The starting design is a nanobody that sits against a helical stretch of a eukaryotic dynein light chain and the loop that follows it. The structures and effects described here are computed predictions, plausible but untested by experiment.

Target sequence: MNSESKPILKASDISDKLREEIFQITQQAISSNELERDMASTIKKQLDTQFGPTWHVIVGKNFGSYVTHEKGYFLYFYIGPLAFLVFKTA

Starting nanobody sequence: EVQLVESGGGLVQPGGSLRLSCAASGFTFSDHAMAWFRQAPGKEREGVSGILTFVGKTYYADSVKGRFTISSDNAKNTVYLQMNSLRPEDTAVYYCARLKAIYGGELRPEDADYWGKGTLVTVSS

Predicted complex (target, then binder):
């Protein structure tokens, strides 16, 4: 996994500024973690701390999803072979 | 029970150094934001420095940048504040706190959910 790969945006409802911060947080999480679960945990914890709860993060290669999210707090993107679903509720 | 116990305060001359420690217990230390605040006589408690223990990201008030360094040792559940080039205006009671958040890099007392008792630092000739 190359943490320096450019994110490929698939769907979003989010500000440009927050999107870029999530990309940076995600790239750091990839560089420091081998397991998808640990990447998800690190990203979620950082988002909760920096932007307030409650964030949810799913990391994987192939999954379907359908979620309800707070308006302005939804991001779905790929870095390399991994998909990242990142969103905030309540 | 969450506990935060500060140590390392004392009397030091201007230009001197002190290292503060905050021993934490009762929670998963590596999952949180920790911070140092200080309160001088007659002033409101102000943020000094913060750290996200799980990734090591640090924050500093402008008044202490370049002089103070925050760090953590997750194995010892301890946060440190290395204070160099101390000035009389650094005289205060220093408090360790656990923060719910560090929004926009701002260290606000209202975002702390637990406080230590504080340790006195006096910078005087």
């Amino acid at each position: 996994m190359n943490s320096e790969s450019k994110p490929i945006l698939k769907a979003s409802d989010i500000s440009d500024k927050l999107r870029e911060e999530i990309f940076q947080i995600t790239q750091q999480a990839i560089s420091s973690n081998e397991l998808e679960r640990d990447m998800a945990s690190t990203i979620k914890k950082q988002l909760d701390t920096q932007f307030g709860p409650t964030w949810h993060v799913i990391v994987g290669k192939n999954f379907g999803s359908y979620v309800t999210h707070e308006k302005g707090y939804f991001l779905y993107f790929y870095i390399g072979p991994l998909a990242f679903l990142v969103f905030k509720t309540a | 029970e969450v506990q935060l116990v500060e140590s390392g305060g004392g009397l030091v001359q201007p230009g001197g150094s002190l290292r503060l420690s905050c021993a934490a217990s009762g929670f998963t230390f590596s999952d949180h934001a920790m911070a140092w605040f200080r309160q001088a006589p007659g002033k409101e408690r102000e943020g000094v420095s913060g750290i996200l223990t799980f990734v090591g990201k640090t924050y500093y008030a402008d008044s202490v940048k370049g002089r103070f360094t925050i760090s953590s040792d997750n194995a010892k559940n301890t946060v440190y504040l290395q204070m160099n080039s101390l000035r009389p205006e650094d005289t205060a009671v220093y408090y360790c706190a656990r923060l719910k958040a560090i929004y926009g890099g701002e260290l606000r007392p209202e975002d702390a959910d637990y406080w230590g008792k504080g340790t006195l630092v006096t910078v005087s000739s």

Numbering runs sequentially along each chain and follows no antibody scheme. The binder's Asp31, in CDR1, forms a salt bridge with target Lys45. In CDR2, Leu52 rests on target Thr49, and Phe54 on Lys45 and Gln46. In CDR3, Ile102 makes a backbone-to-backbone hydrogen bond with target Thr49, while Tyr103 covers Gln50, Phe51 and Gly52. This design is the current lead until a variant improves on it.

Leucine in place of the binder's Val55, in CDR2, is predicted to weaken binding. Valine only grazes target Thr42 and Gln46, and the variant cannot be placed reliably, so the longer side chain may not fit in this setting.

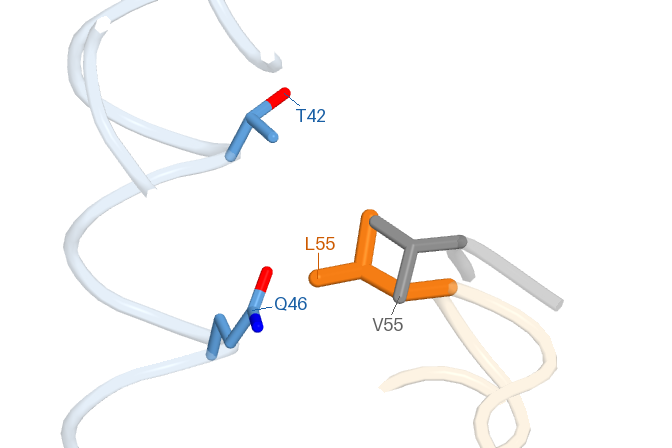
Leucine in place of Val55 near target Thr42 and Gln46, with the old side chain gray, the new one orange and target residues blue. Dashes in these pictures mark polar contacts in a single prediction; some don't hold up in repeat predictions, and the text doesn't count them.

With serine in place of Phe54, histidine in place of Tyr59 and valine in place of Ile102, predicted binding is reduced. The pose becomes uncertain. Tyr59 only brushes target Gln50, so losing the ring that covers Lys45 and Gln46 is a likelier cause, though the edits are not separated.

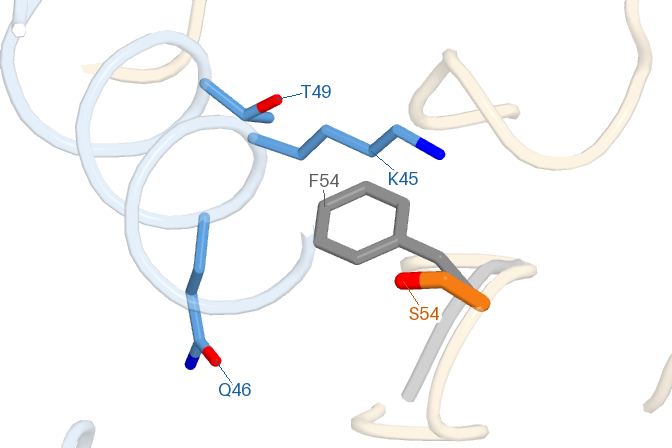
Serine in place of Phe54, overlaid on the earlier pose, with target Lys45, Gln46 and Thr49.

Aspartate in place of Phe54, alone, is predicted to weaken binding. A carboxylate might seem a good partner for target Lys45, but no dependable pose emerges. The position probably needs nonpolar surface against the hydrocarbon stems of Lys45 and Gln46.

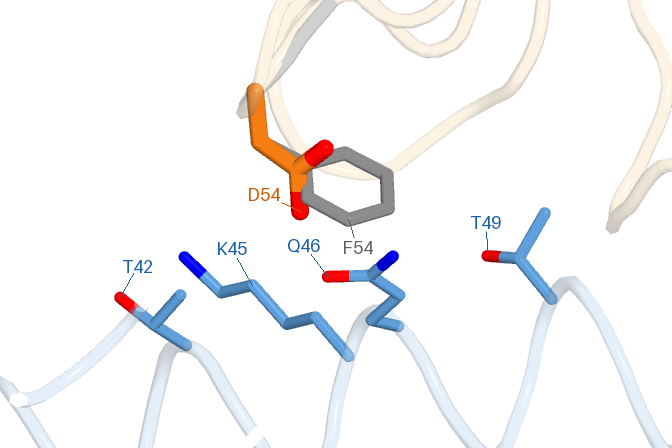
Aspartate in place of Phe54, overlaid on the earlier pose, with target Thr42, Lys45, Gln46 and Thr49.

Threonine in place of Asp31, tyrosine in place of Leu52 and proline in place of Tyr103 together reduce predicted binding. The variant has no settled placement. It gives up the charge that pairs with target Lys45, adds bulk over Thr49 and removes the aromatic ring beside Phe51, any of which could be responsible.

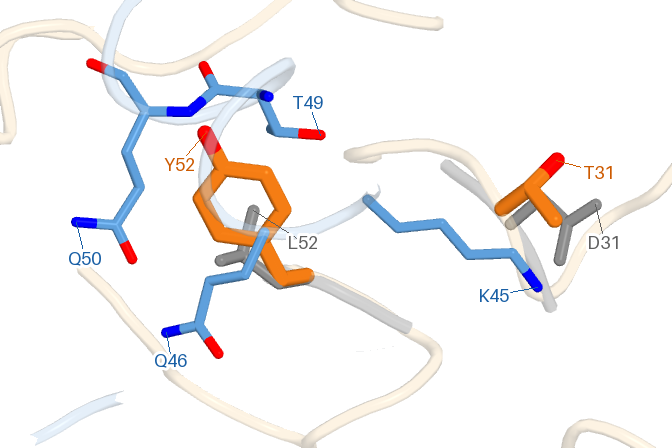
Tyrosine in place of Leu52 and threonine in place of Asp31, overlaid on the earlier pose, with target Lys45, Gln46, Thr49 and Gln50.

For threonine in place of Leu52, glutamine in place of Phe54 and aspartate in place of Lys100, predicted binding is reduced. Lys100, in CDR3, has no persistent contact with the target. The other edits put polar groups where nonpolar ones lie against the helix, which may be why the pose is unresolved.

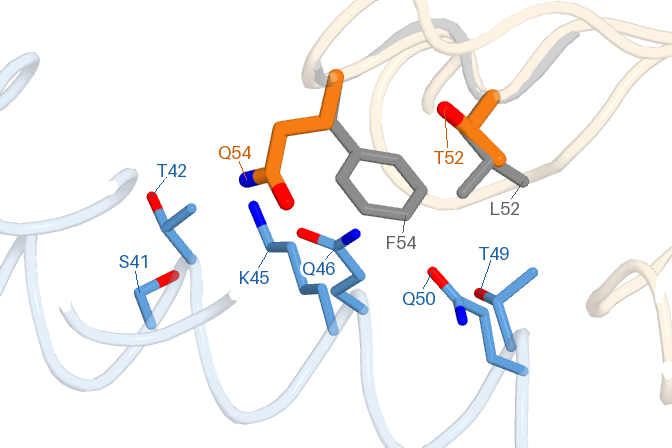
Glutamine in place of Phe54 and threonine in place of Leu52, overlaid on the earlier pose, with target Lys45, Gln46, Thr49 and Gln50.

A variant with alanine in place of Asp31, serine in place of Val55 and glutamine in place of Gly104 is predicted to weaken binding. Its position on the target is unclear. Val55 and Gly104 make only glancing contacts, so the missing salt bridge to target Lys45 is a suspect, although replacing a glycine could also strain CDR3.

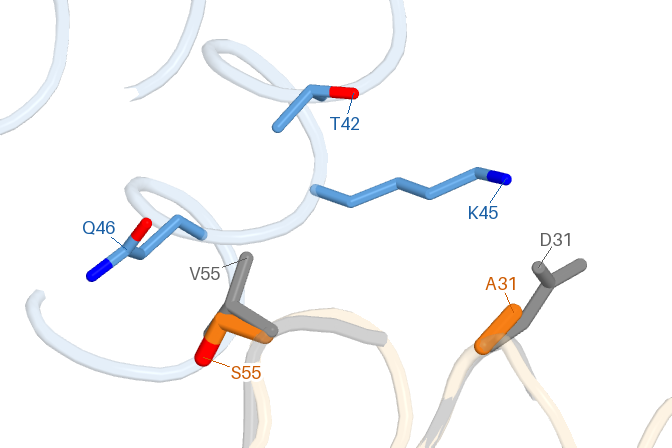
Alanine in place of Asp31 and serine in place of Val55, overlaid on the earlier pose, with target Thr42, Lys45 and Gln46.

Tryptophan in place of Phe54 also reduces predicted binding. It keeps the aromatic character but yields no reliable pose, suggesting that the surface at target Lys45 and Gln46 cannot accommodate a larger ring system.

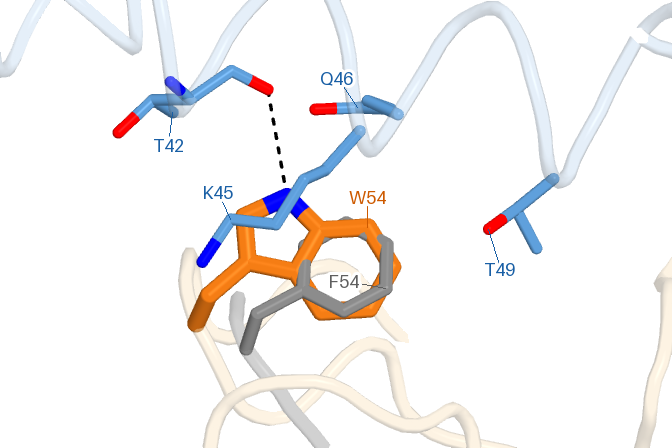
Tryptophan in place of Phe54, with target Thr42, Lys45, Gln46 and Thr49.

With leucine in place of Phe54, predicted binding is improved, and this variant becomes the current lead. Leucine keeps the contact with target Lys45 and trades Gln46 for Thr42, while the binder's Val55 settles against Gln46. A smaller side chain that is still hydrophobic appears to let CDR2 sit more snugly on the helix.

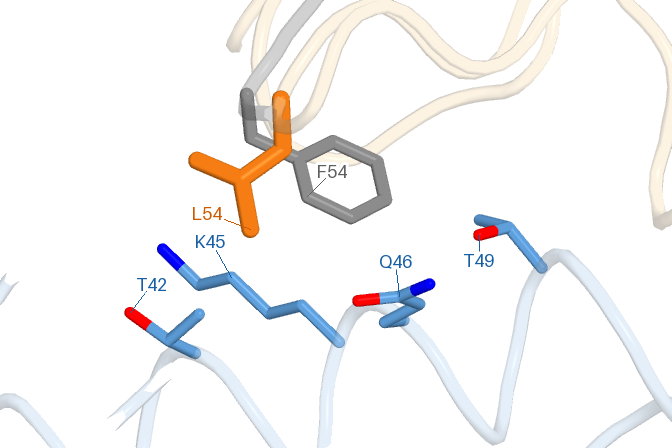
Leucine in place of Phe54, with target Thr42, Lys45, Gln46 and Thr49.

Leucine in place of Val55, now beside Leu54, is predicted to strengthen binding greatly and is carried forward. Where valine meets only target Gln46, leucine also reaches Gln28 and Thr42, and the binder's Leu54 gains contact with Gln46. The same edit is unfavorable beside Phe54, so its extra reach seems useful only once the neighboring ring is gone.

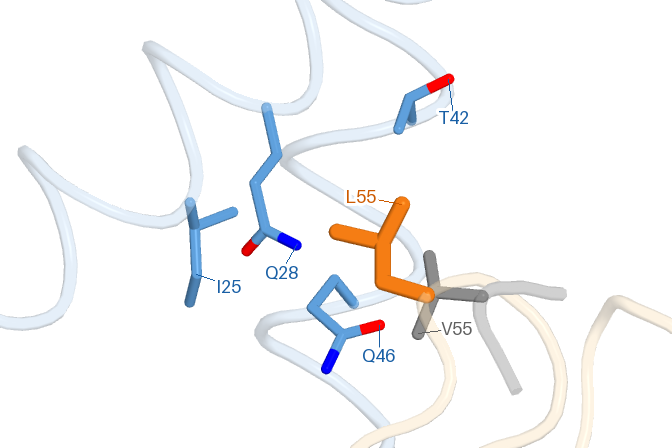
Leucine in place of Val55, with target Ile25, Gln28, Thr42 and Gln46.

Isoleucine in place of Leu52 leaves predicted binding essentially unchanged. Both isomers lie against target Thr49 and Gln50, so branching seems to matter little here. The current lead keeps leucine.

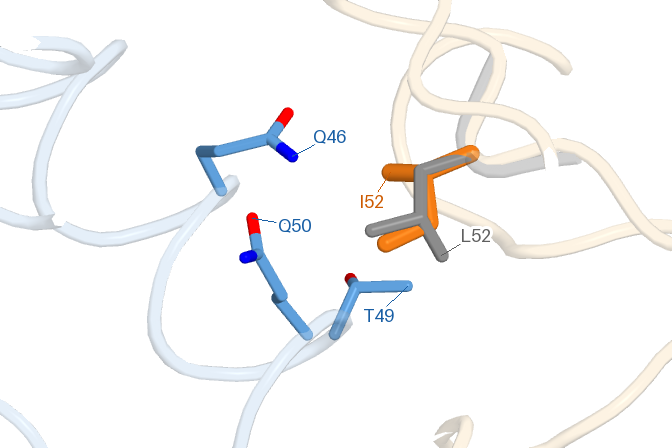
Isoleucine in place of Leu52, with target Gln46, Thr49 and Gln50.

Alanine in place of Leu55 is predicted to weaken binding sharply. The pose is no longer well defined, presumably because a methyl group cannot span target Gln28, Thr42 and Gln46 as leucine does.

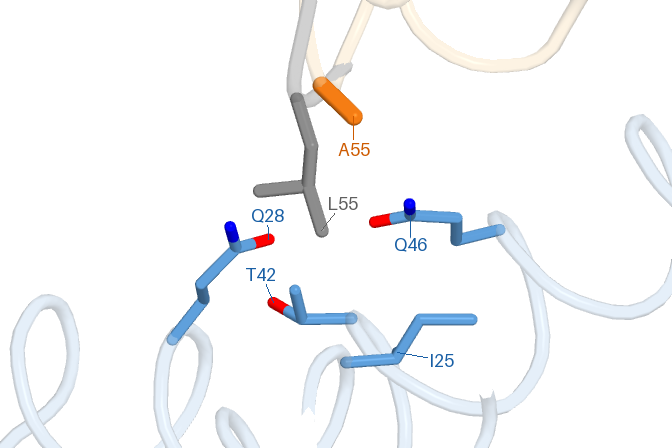
Alanine in place of Leu55, with target Ile25, Gln28, Thr42 and Gln46.

With asparagine in place of His32, tyrosine in place of Ala101 and isoleucine in place of Tyr103, predicted binding is improved, and all three edits enter the current lead. In CDR1, His32 skims target Thr49, whereas asparagine makes no lasting contact. In CDR3, Tyr101 keeps alanine's contact with Thr49 and extends to Pro53, and Ile103 takes over tyrosine's contacts with Phe51 and Gly52. Aromatic rings often pair well with proline, which could explain the gain, but no edit is tested alone.

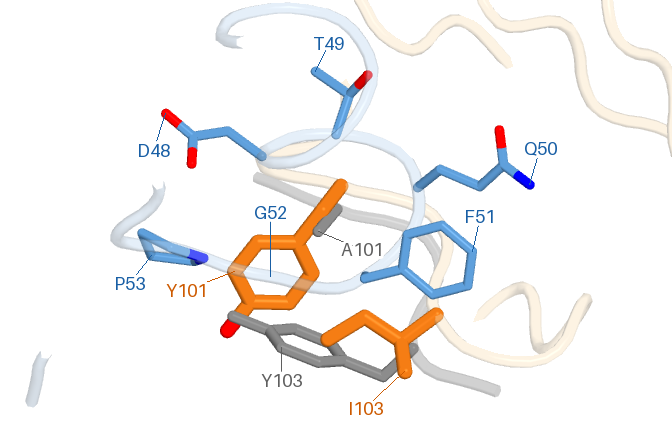
Tyrosine in place of Ala101 and isoleucine in place of Tyr103, with target Thr49, Phe51, Gly52 and Pro53.

Tyrosine in place of Leu54 greatly reduces predicted binding. Leucine's fit against target Thr42, Lys45 and Gln46 gives way to an uncertain pose. As with phenylalanine and tryptophan, a ring seems to suit this site less well than leucine.

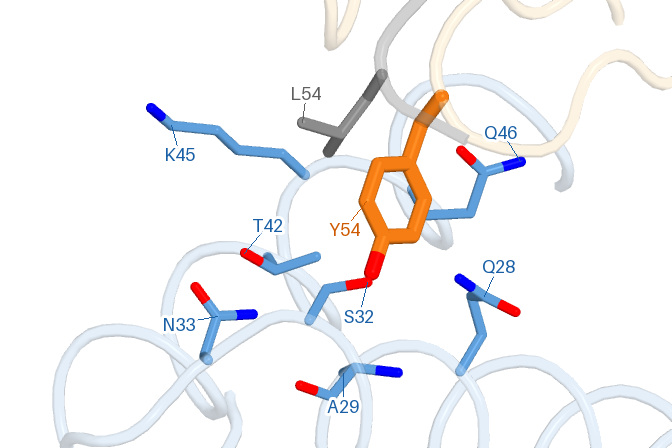
Tyrosine in place of Leu54, with target Gln28, Thr42, Lys45 and Gln46.

Tryptophan in place of Leu52 is likewise predicted to weaken binding by a large margin. The variant finds no consistent placement, probably because the indole is too bulky for the space leucine fills over target Thr49 and Gln50.

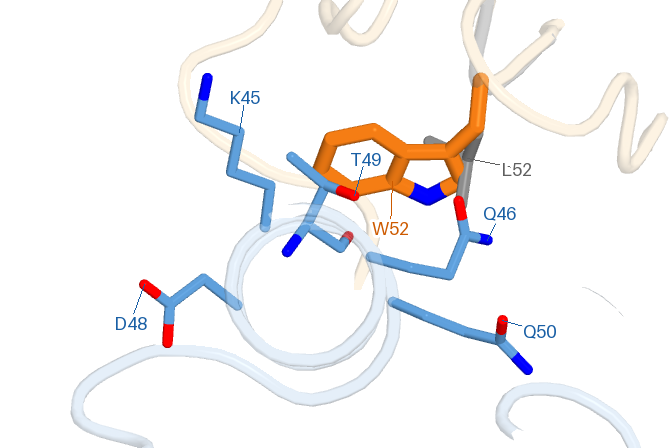
Tryptophan in place of Leu52, overlaid on the earlier pose, with target Gln46, Thr49 and Gln50.

With phenylalanine in place of Leu52, arginine in place of Lys57 and valine in place of Ile102, predicted binding is much reduced. Phe52 adds target Gln46 to leucine's contacts, and Val102 keeps the backbone hydrogen bond with Thr49. Whereas Lys57, in CDR2, simply leans on Gln50, arginine forms a salt bridge with Glu21, hydrogen-bonds to Gln24, Gln28 and Gln50, and touches Ile25 and Gln46. The binder's Leu55 gains a backbone hydrogen bond to Gln28, and its Tyr101 reaches Gly52.

However, the binder's Ile103 leaves target Phe51 and Gly52, and its Asp31 no longer lies against Lys45. These losses may outweigh the new contacts, but the contacts alone do not explain so large a drop or single out an edit.

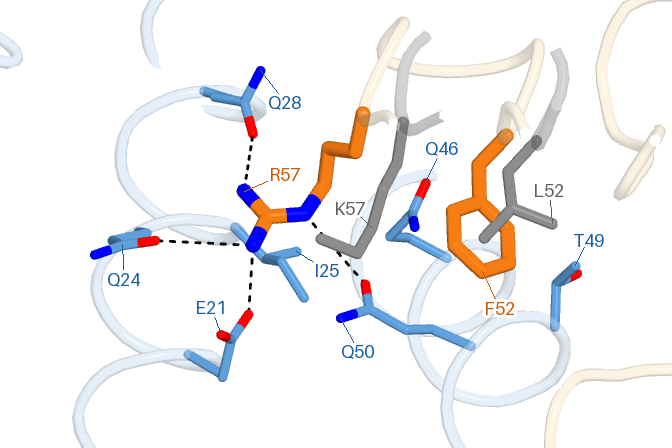
Arginine in place of Lys57 and phenylalanine in place of Leu52, with target Glu21, Gln24, Gln28, Gln46, Thr49 and Gln50.

Isoleucine in place of Leu55, alanine in place of Tyr101 and tyrosine in place of Ile103 are together predicted to weaken binding severely. No trustworthy pose remains. The CDR3 edits remove the ring at target Pro53 but restore residues from an earlier, well-placed lead. Suspicion therefore falls on Ile55, which branches near the backbone and may not reach across Gln28, Thr42 and Gln46, though it is not tested alone.

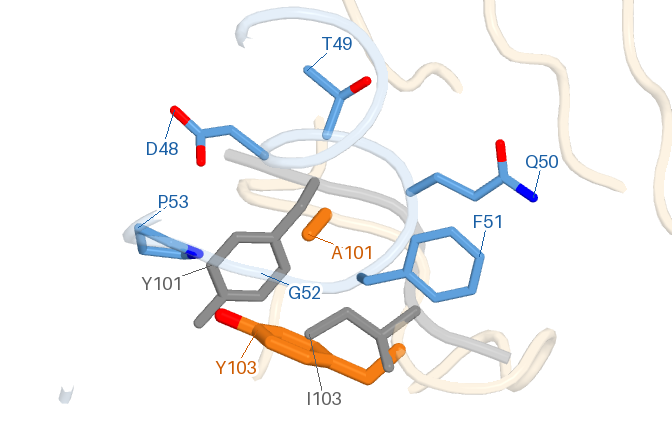
Tyrosine in place of Ile103 and alanine in place of Tyr101, with target Thr49, Phe51, Gly52 and Pro53.

The best design overall carries Asn32, Leu54, Leu55, Tyr101 and Ile103. Its interface is modelled with confidence, and its predicted binding is far stronger than that of the starting design.

Final sequence: EVQLVESGGGLVQPGGSLRLSCAASGFTFSDNAMAWFRQAPGKEREGVSGILTLLGKTYYADSVKGRFTISSDNAKNTVYLQMNSLRPEDTAVYYCARLKYIIGGELRPEDADYWGKGTLVTVSS

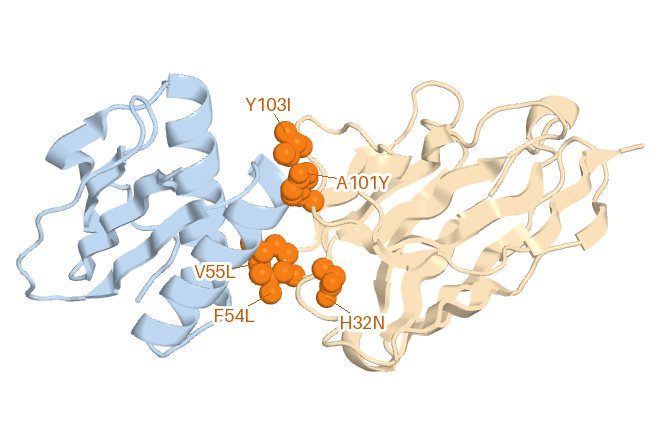
The final complex, with the target pale blue, the binder pale orange and side chains that differ from the start as orange spheres.

Against this target, the predictions favor medium-sized aliphatic side chains in CDR2. Leucines at binder positions 54 and 55 work as a pair over target Gln28, Thr42, Lys45 and Gln46, and leucine or isoleucine at 52 covers Thr49 and Gln50, with Lys57 alongside. The favored design also keeps the salt bridge from Asp31 to target Lys45 and the backbone hydrogen bond from position 102 to Thr49. Its Tyr101 reaches target Pro53 and its Ile103 covers Phe51 and Gly52, although these edits are supported only together with Asn32. The predictions disfavor aromatic, charged or small polar residues at 54, a short side chain at 55, bulky rings at 52, and new polar contacts that come at the expense of the fit against the target's loop.